The binder, a nanobody, covers a patch of a Pedobacter response regulator made of helices, the edge of a strand and neighbouring loops. Hydrophobic side chains lie among polar and charged ones on this surface.

Target sequence: MRKVLIIEDDIDILNVMTTILKDSYHVLPISSPRQWKNDVEEFQPDIAIIDVHLGDEDGINICRELKSNSKTSHIKLVVTSALVIQPERLKEYCDAYLEKPFEIDNFTEIIEDVQLK

Starting nanobody: QVQLQESGGGLVQAGGSLRLSCAASGSISSKNLMGWYRQAPGKQRELVAAIVTSGESGYANSVKGRFTISRDNAANTVYLQMNSLKPEDTAVYYCNVLIVTDYGKQYDYWGQGTQVTVSS

The predicted pose of the binder on its target:
Amino acid sequence: MRKVLIIEDDIDILNVMTTILKDSYHVLPISSPRQWKNDVEEFQPDIAIIDVHLGDEDGINICRELKSNSKTSHIKLVVTSALVIQPERLKEYCDAYLEKPFEIDNFTEIIEDVQLK
Amino acid sequence: QVQLQESGGGLVQAGGSLRLSCAASGSISSKNLMGWYRQAPGKQRELVAAIVTSGESGYANSVKGRFTISRDNAANTVYLQMNSLKPEDTAVYYCNVLIVTDYGKQYDYWGQGTQVTVSS
């Protein structure tokens, strides 16, 4: 199974994402980005789903670091946000964008599609 | 340490309705997800509907508009109201509780399943 890391500080949303993916993927759901570099190194994800707002942390910066490092630039990145932001500019830092709130089938489709990129 | 008891399955004519219930007992954290899955013979198990502690819910496209999930947090009970049933809804329906802790530990509990059969 492909491996999915989720960084999302809202536990209800984290539970939803994990529930949708757990039958098709090996999922590591984390609520805090404090050790995200170690989490990536240990888990070796194929896909990372990263919330833009993680308290005082900026999820876009995590995406930039992952894309700029040759050891992690292969990870497919999905950014999630409750705010409508210019999605064209987000494509410079991630492979897909998911607006909250989301529907189950739309979430599933985005994760399936990002693997093809 | 969570035990799930399902009820409400049975045989119904197409166009009919059923209401499934699942009571969870034992130690449950304040934030969890309760959901219903189904599995038809020879098919993969699929998520039908889910509801989180705050009351927000989601549905598979195949059941949207016909099924309604709800929960009673005081009773730790989840319900699935199934209206306008079709033969394609025939399956074993499973109750599920998911709890994700800080640092990623997952507690995933399942009921034994209840049969729903929709005749044409």

Every structure and effect here comes from comparing computer predictions, and none is measured. Numbering runs sequentially along each chain, without an antibody scheme. All swaps are in the binder, and each mutant is compared with the template, the best design so far.

## Mutant 1

Is p.Lys31Tyr + p.Tyr59Phe + p.Tyr103Trp predicted to help or hurt binding? Lys31, in CDR1, lies against the target's Ile11 and forms a salt bridge with its Asp12. Tyr59 grazes the target's Ile104, and Tyr103 has no steady partner.

It hurts badly. The model cannot place the binder reliably, so the template stays. Losing the positive charge beside the target's Asp12 may contribute.

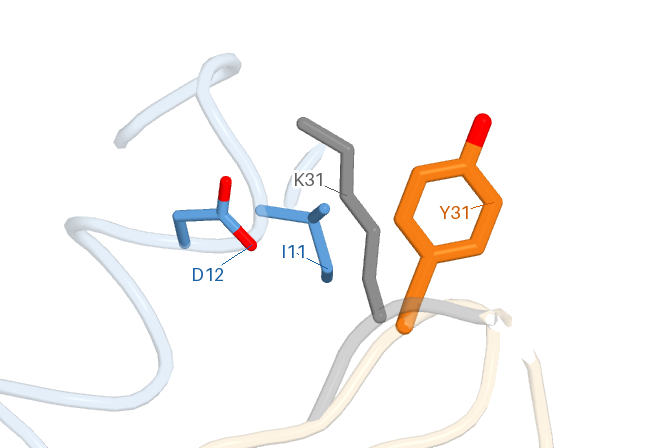
The swap p.Lys31Tyr beside target Ile11 and Asp12, with the old side chain gray, the new one orange and target residues blue. The close-ups each come from a single predicted structure, whose polar contacts are dashed; a bond that most other predictions lack is treated as absent in the text.

## Mutant 2

Where does p.Ser54Gly + p.Gly104Asn + p.Gln106Val belong: stronger, weaker or unchanged predicted binding? Ser54, in CDR2, hydrogen-bonds to the target's Asp12. In CDR3, Gly104 brushes the target's Leu28 and Pro29, while Gln106 rests on Thr18 and Pro29 and hydrogen-bonds to the Val27 backbone.

Weaker, and the swaps are dropped. Asn104 settles against the target's Leu28 and Val106 keeps the packing, but neither Gly54 nor Val106 has a side chain that can hydrogen-bond. Those lost bonds probably outweigh the added contact.

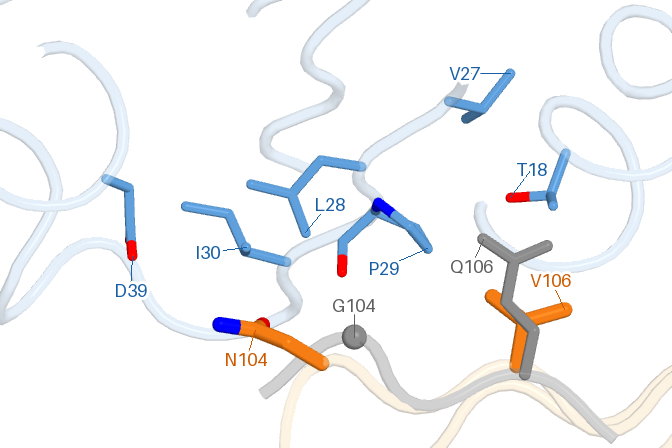
The swaps p.Gln106Val and p.Gly104Asn near target Thr18, Val27, Leu28 and Pro29.

## Mutant 3

Does p.Ser54Pro + p.Gly58Leu + p.Asp102Pro make a better predicted binder? Ser54 bonds to the target's Asp12, Gly58 skims its Ile104, and Asp102 lightly meets its Ile11 and Ser31.

No, a far worse one, with no dependable placement. Prolines may distort the loops, and leucine may be too large for position 58.

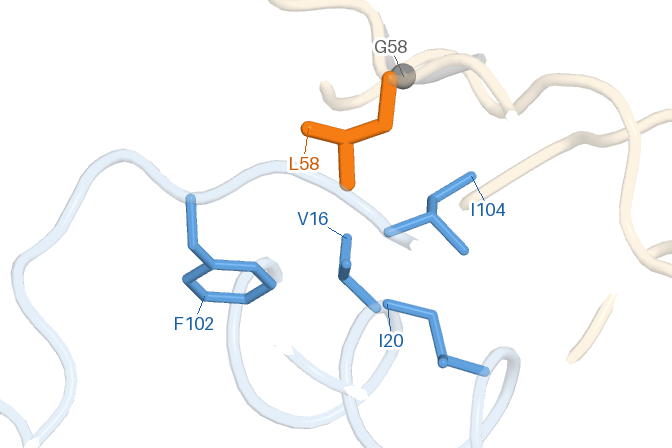
The swap p.Gly58Leu near target Val16, Ile20, Phe102 and Ile104.

## Mutant 4

Should p.Val52Lys + p.Gly104Phe + p.Asp108Glu help or hurt predicted binding? Val52 sits against the target's Asp12, Gly104 is just within reach of its Leu28 and Pro29, and Asp108 forms a salt bridge with its Lys22.

It hurts greatly, leaving the complex uncertain. Lysine complements aspartate and glutamate keeps the negative charge, but both are longer than the residues they replace and, like the new ring, may fit poorly.

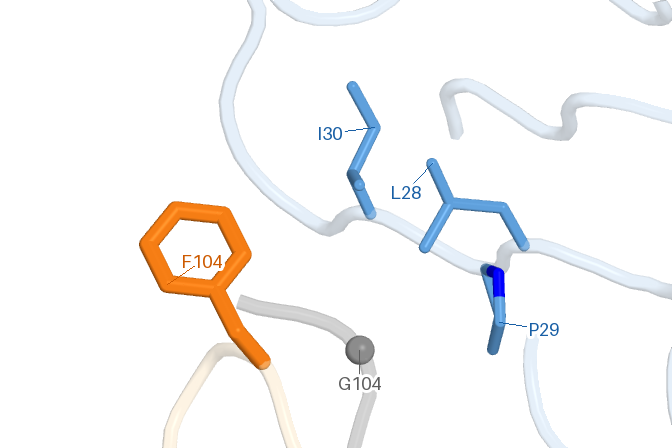
The swap p.Gly104Phe, laid onto the template's pose, near target Leu28, Pro29 and Ile30.

## Mutant 5

Is p.Asn32Gln + p.Leu33Tyr + p.Thr53Asn a stronger, weaker or unchanged binder in the model? Leu33 nestles against the target's Asn15, Val16 and Thr19. Asn32 grazes the target's Asp12 and Asn15, and Thr53 just reaches Asp12.

Much weaker, and no trustworthy arrangement emerges. Tyrosine may fit the helix face less well than leucine.

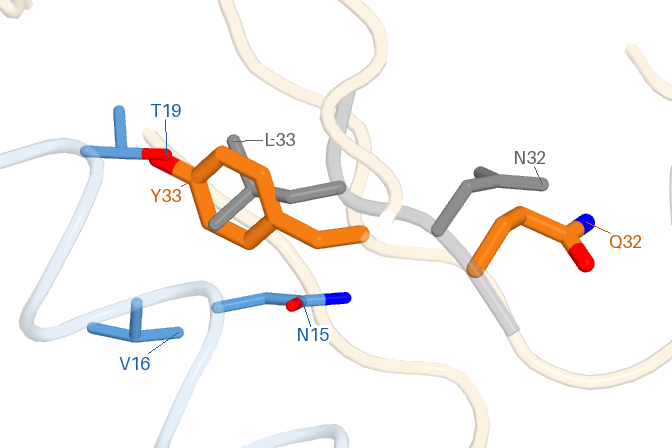
The swaps p.Leu33Tyr and p.Asn32Gln near target Asn15, Val16 and Thr19.

## Mutant 6

Does p.Gly58Pro + p.Tyr59Phe + p.Gly104Ala improve predicted binding? Gly58 and Tyr59 both skim the target's Ile104, and the binder's Gly104 brushes the target's Leu28 and Pro29.

No, it is far worse, with no settled position on the target. Such light contacts do not explain this, though the glycines may permit backbone shapes that these replacements resist.

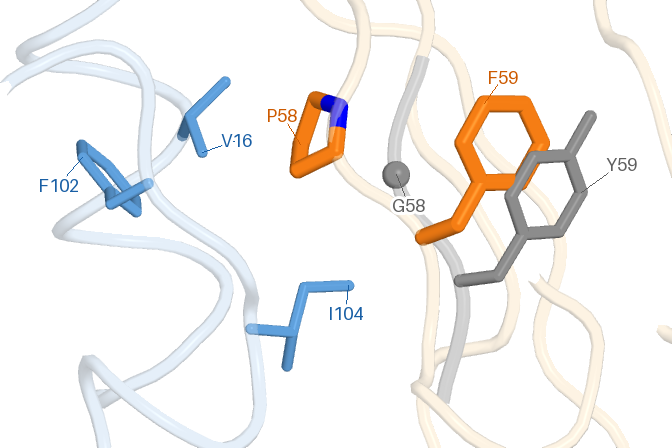
The swaps p.Gly58Pro and p.Tyr59Phe near target Val16, Phe102 and Ile104.

## Mutant 7

Does the model expect p.Lys31Asn + p.Asn96Trp + p.Leu98His to help or hurt? Lys31 meets the target's Ile11 and Asp12. In CDR3, Asn96 hydrogen-bonds to the target's Lys22, and Leu98 lies across its Asn15, Thr18 and Thr19.

It hurts severely, and the docking becomes unreliable. Removing a salt bridge and putting a polar ring in leucine's place are both plausible causes.

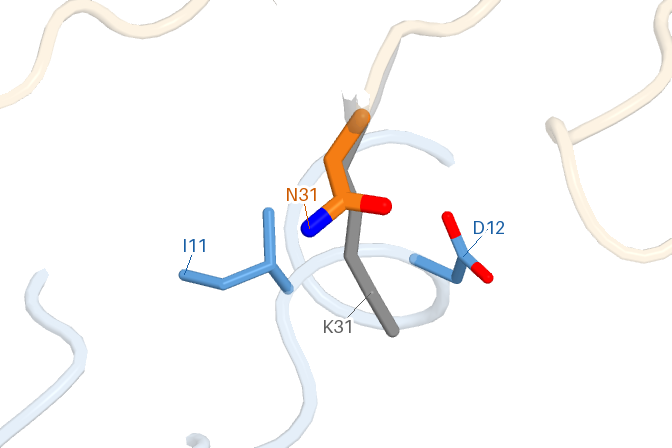
The swap p.Lys31Asn, laid onto the template's pose, beside target Ile11 and Asp12.

## Mutant 8

Which bin suits p.Asn32Gly + p.Asn96Ser + p.Leu98Phe: stronger, weaker or unchanged predicted binding? Asn32 lightly meets the target's Asp12 and Asn15, Asn96 bonds to its Lys22, and Leu98 covers its Asn15, Thr18 and Thr19.

Weaker by far, without a convincing complex. Phenylalanine is hydrophobic like leucine, so if position 98 is responsible, shape probably matters.

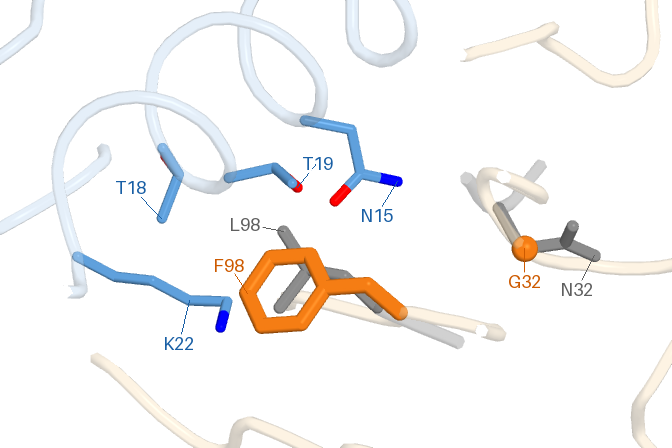
The swaps p.Leu98Phe and p.Asn32Gly near target Asn15, Thr18, Thr19 and Lys22.

## Mutant 9

Does p.Asn32Tyr + p.Ser54Thr + p.Asp102Gly make a better predicted binder? Asn32 grazes the target's Asp12 and Asn15, Ser54 bonds to its Asp12, and Asp102 brushes its Ile11 and Ser31.

Yes, it does, and this becomes the template. The Gly102 backbone now hydrogen-bonds with the target's Ser31, while Tyr32 and Thr54 touch Asn15 and Asp12 only lightly. The binder's Tyr37 also gains a hydrogen bond to the target's Thr19, which Leu47 leaves. Shedding a side chain may let CDR3 approach more closely, though no swap is tested alone.

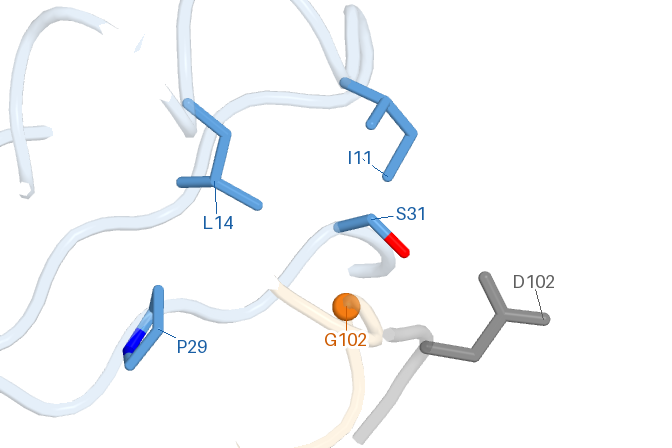
The swap p.Asp102Gly near target Ile11, Leu14, Pro29 and Ser31.

## Mutant 10

Is p.Leu98Asn + p.Val100Ile + p.Gly102Glu expected to help or hurt binding? Leu98 rests on the target's Asn15, Thr18 and Thr19. Val100 fits among the target's Leu14, Asn15, Thr18 and Pro29, with a backbone bond to Asn15, and Gly102 bonds to Ser31.

It hurts badly, and the binder has no reliable placement. Asparagine gives up hydrophobic surface, while the other swaps may crowd CDR3 away from the target.

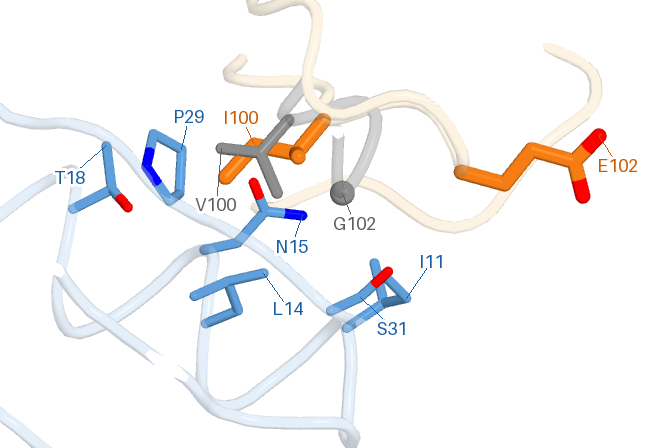
The swaps p.Val100Ile and p.Gly102Glu near target Leu14, Asn15, Thr18, Pro29 and Ser31.

## Mutant 11

Is predicted binding stronger, weaker or unchanged with p.Val52Thr + p.Val100Ile + p.Gly102Arg? Val52 touches the target's Asp12, Val100 sits between its helix and Pro29, and Gly102 bonds to its Ser31.

Much weaker, with the complex again unresolved. Long side chains of either charge may obstruct position 102, but Ile100 is in both this mutant and the previous one and could equally be the cause.

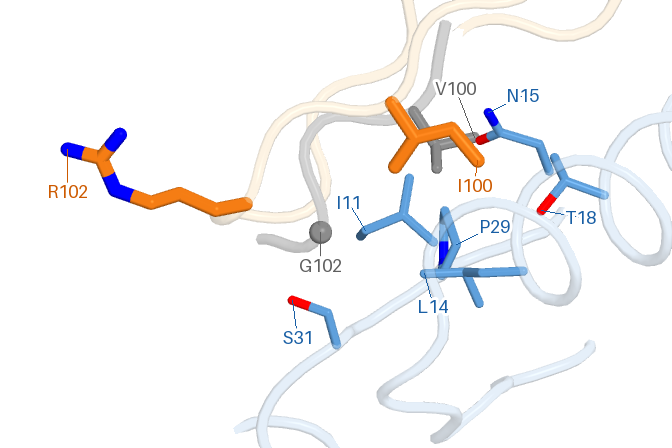
The swaps p.Val100Ile and p.Gly102Arg near target Leu14, Asn15, Thr18, Pro29 and Ser31.

## Mutant 12

Does p.Glu56Val + p.Gly58Ala + p.Leu98Met improve the predicted binder? Glu56 has no steady partner, Gly58 skims the target's Ile104, and Leu98 lies on its Asn15, Thr18 and Thr19.

Yes, and it becomes the template. Met98 lies against the target's Asn15 and Lys22, with a backbone bond to Asn15. Ala58 brushes the target's Phe102, Glu103 and Ile104, and the neighbouring Tyr59 backbone now bonds to Glu103 and Ile104. Val56 makes no steady contact. The binder's Lys31 loses its packing and Tyr37 its new bond, while Leu47 regains the target's Thr19. Flexible methionine and a closer CDR2 backbone may share the credit.

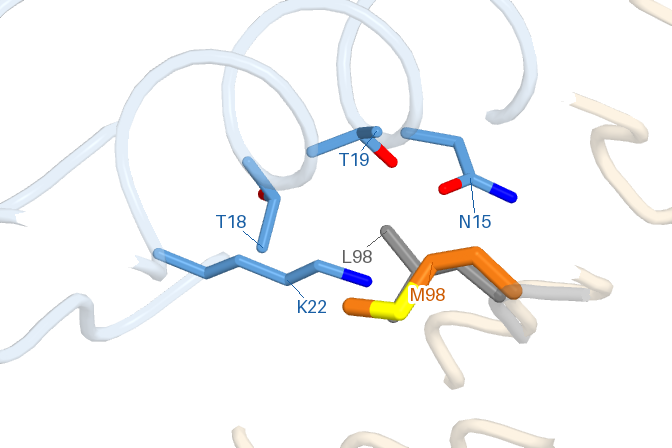
The swap p.Leu98Met near target Asn15, Thr18, Thr19 and Lys22.

## Mutant 13

Does p.Lys31Gly + p.Ser57Asp + p.Asn96Ser help or hurt in the prediction? Lys31 forms a salt bridge with the target's Asp12, Ser57 grazes its Glu103, and Asn96 bonds to its Lys22.

It hurts greatly, leaving no credible docking. Deleting a positive charge near one acidic target residue and adding a negative charge near another probably both work against it.

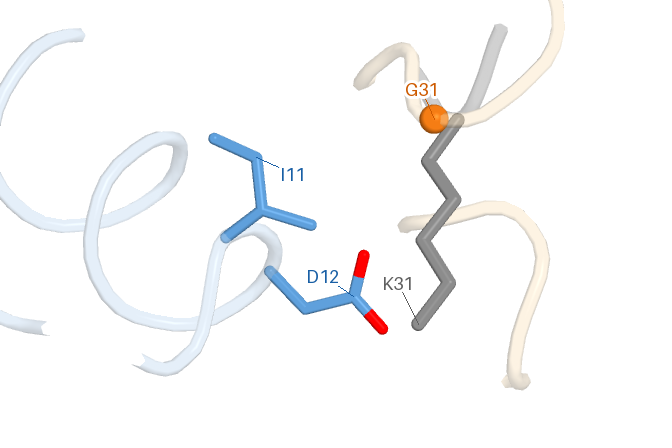
The swap p.Lys31Gly beside target Ile11 and Asp12.

## Mutant 14

Where does the model put p.Val52Arg + p.Ser57Arg + p.Gly102Lys: stronger, weaker or unchanged? Val52 rests against the target's Asp12, Ser57 just reaches its Glu103, and Gly102 bonds to its Ser31.

Far weaker, with the binder's position in doubt. The arginines complement nearby acidic residues, but the bulk of the new side chains may outweigh any attraction.

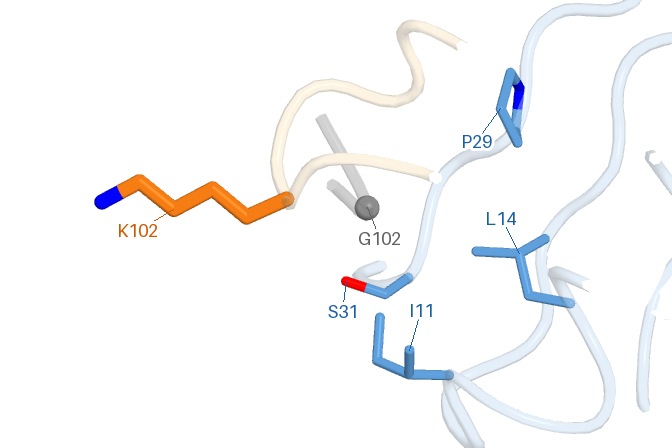
The swap p.Gly102Lys, laid onto the template's pose, near target Ile11, Leu14, Pro29 and Ser31.

## Mutant 15

Does p.Ala58Ser + p.Asn96Tyr + p.Thr101Asn make a better predicted binder? Ala58 brushes the target's Phe102, Glu103 and Ile104, Asn96 bonds to its Lys22, and Thr101 grazes its Ile11.

No, it is about the same, and the template stays. Ser58 hydrogen-bonds to the target's Phe102 backbone, Tyr96 leans on its Thr19 and Lys22, and Asn101 has no steady partner. Meanwhile the binder's Lys31 loses its salt bridge, Met98 loses its backbone bond, and Arg45 sits near the target's like-charged Lys22. Gains and losses seem to cancel.

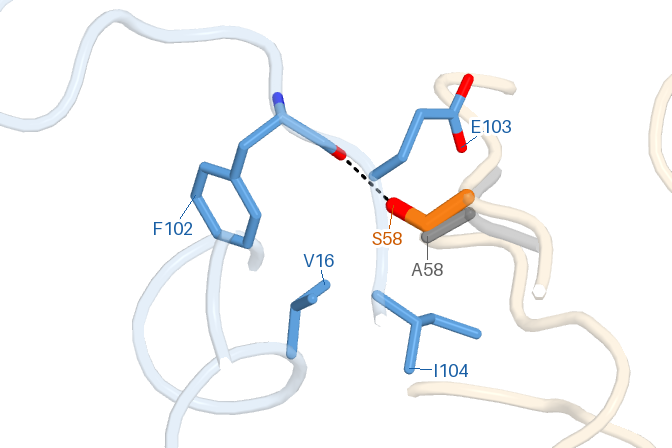
The swap p.Ala58Ser near target Val16, Phe102, Glu103 and Ile104.

## Mutant 16

Is p.Tyr32Arg + p.Leu33Ile + p.Ile99Leu predicted to help or hurt? Tyr32 and Ile99 both skim the target's Asn15, while Leu33 fits against its Asn15, Val16 and Thr19.

It hurts severely, and no dependable complex forms in the model. Isoleucine branches closer to the backbone than leucine and may suit position 33 poorly, though the other swaps could be responsible.

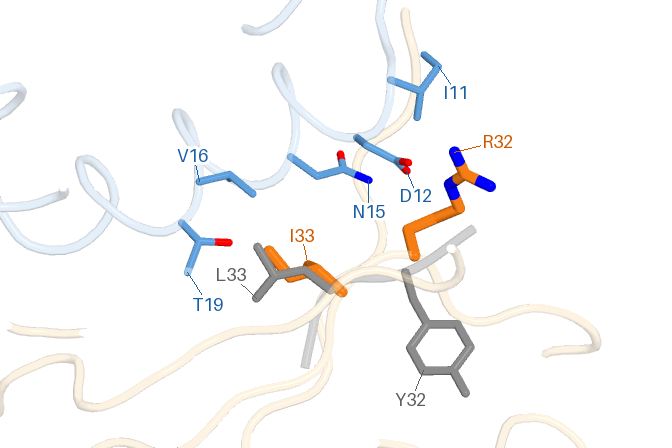
The swaps p.Leu33Ile and p.Tyr32Arg near target Asp12, Asn15, Val16 and Thr19.

## Mutant 17

Does p.Leu33Tyr + p.Thr54Ser + p.Tyr103Phe count as stronger, weaker or unchanged in predicted binding? Leu33 lies on the target's Asn15, Val16 and Thr19. In this template Thr54 hydrogen-bonds to the target's Asp12, and Tyr103 grazes its Pro29 and Ile30.

Much weaker, with no reliable placement. Serine works at position 54 in the starting design, so suspicion falls mainly on Tyr33, which also appears in mutant 5.

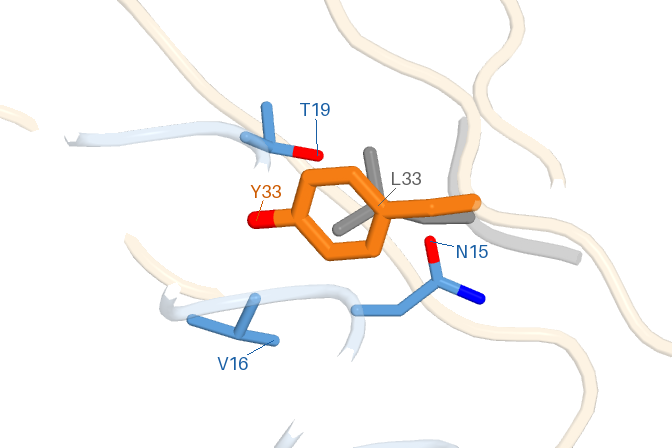
The swap p.Leu33Tyr near target Asn15, Val16 and Thr19.

## What this target wants

The best design is mutant 12, carrying p.Asn32Tyr + p.Ser54Thr + p.Glu56Val + p.Gly58Ala + p.Leu98Met + p.Asp102Gly. It is predicted to bind far better than the starting nanobody, with a confidently modelled interface.

Final nanobody: QVQLQESGGGLVQAGGSLRLSCAASGSISSKYLMGWYRQAPGKQRELVAAIVTTGVSAYANSVKGRFTISRDNAANTVYLQMNSLKPEDTAVYYCNVMIVTGYGKQYDYWGQGTQVTVSS

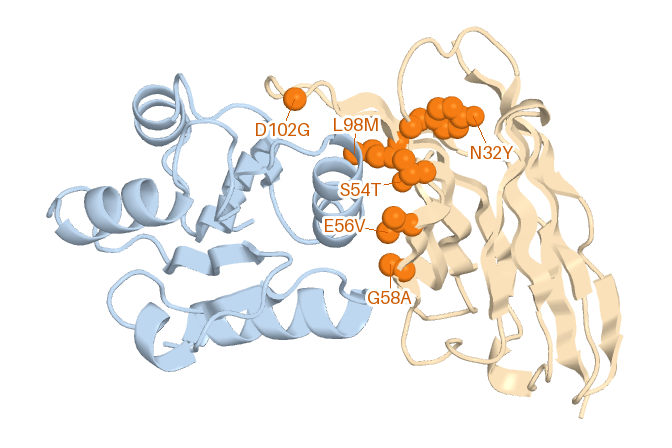
The whole final complex, with the target pale blue, the binder pale orange and side chains that differ from the start as orange spheres.

The predictions favor nonaromatic, hydrophobic side chains against the target's helix from Leu14 to Lys22: the binder's Leu33, Leu47, Met98 and Val100. Polar partners surround them. The binder's Lys31, Val52 and Thr54 meet the target's Asp12, Asn96 and Asp108 meet Lys22, and Gln106 bonds to the Val27 backbone. The framework's Asn61 and Lys64 engage the target's Asp105 and Glu103.

They also favor small residues where backbones approach. The binder's Gly102 and Gly104 bond to the target's Ser31 and Pro29, and alanine or serine suits position 58, beside Tyr59's backbone bonds to the target's Glu103 and Ile104.

In the binder, the predictions argue against rings at 33 and 98, long charged side chains at 52 and 102, prolines in these loops, and even isoleucine at 33 or 100. Because every mutant combines swaps, each of these preferences remains an inference.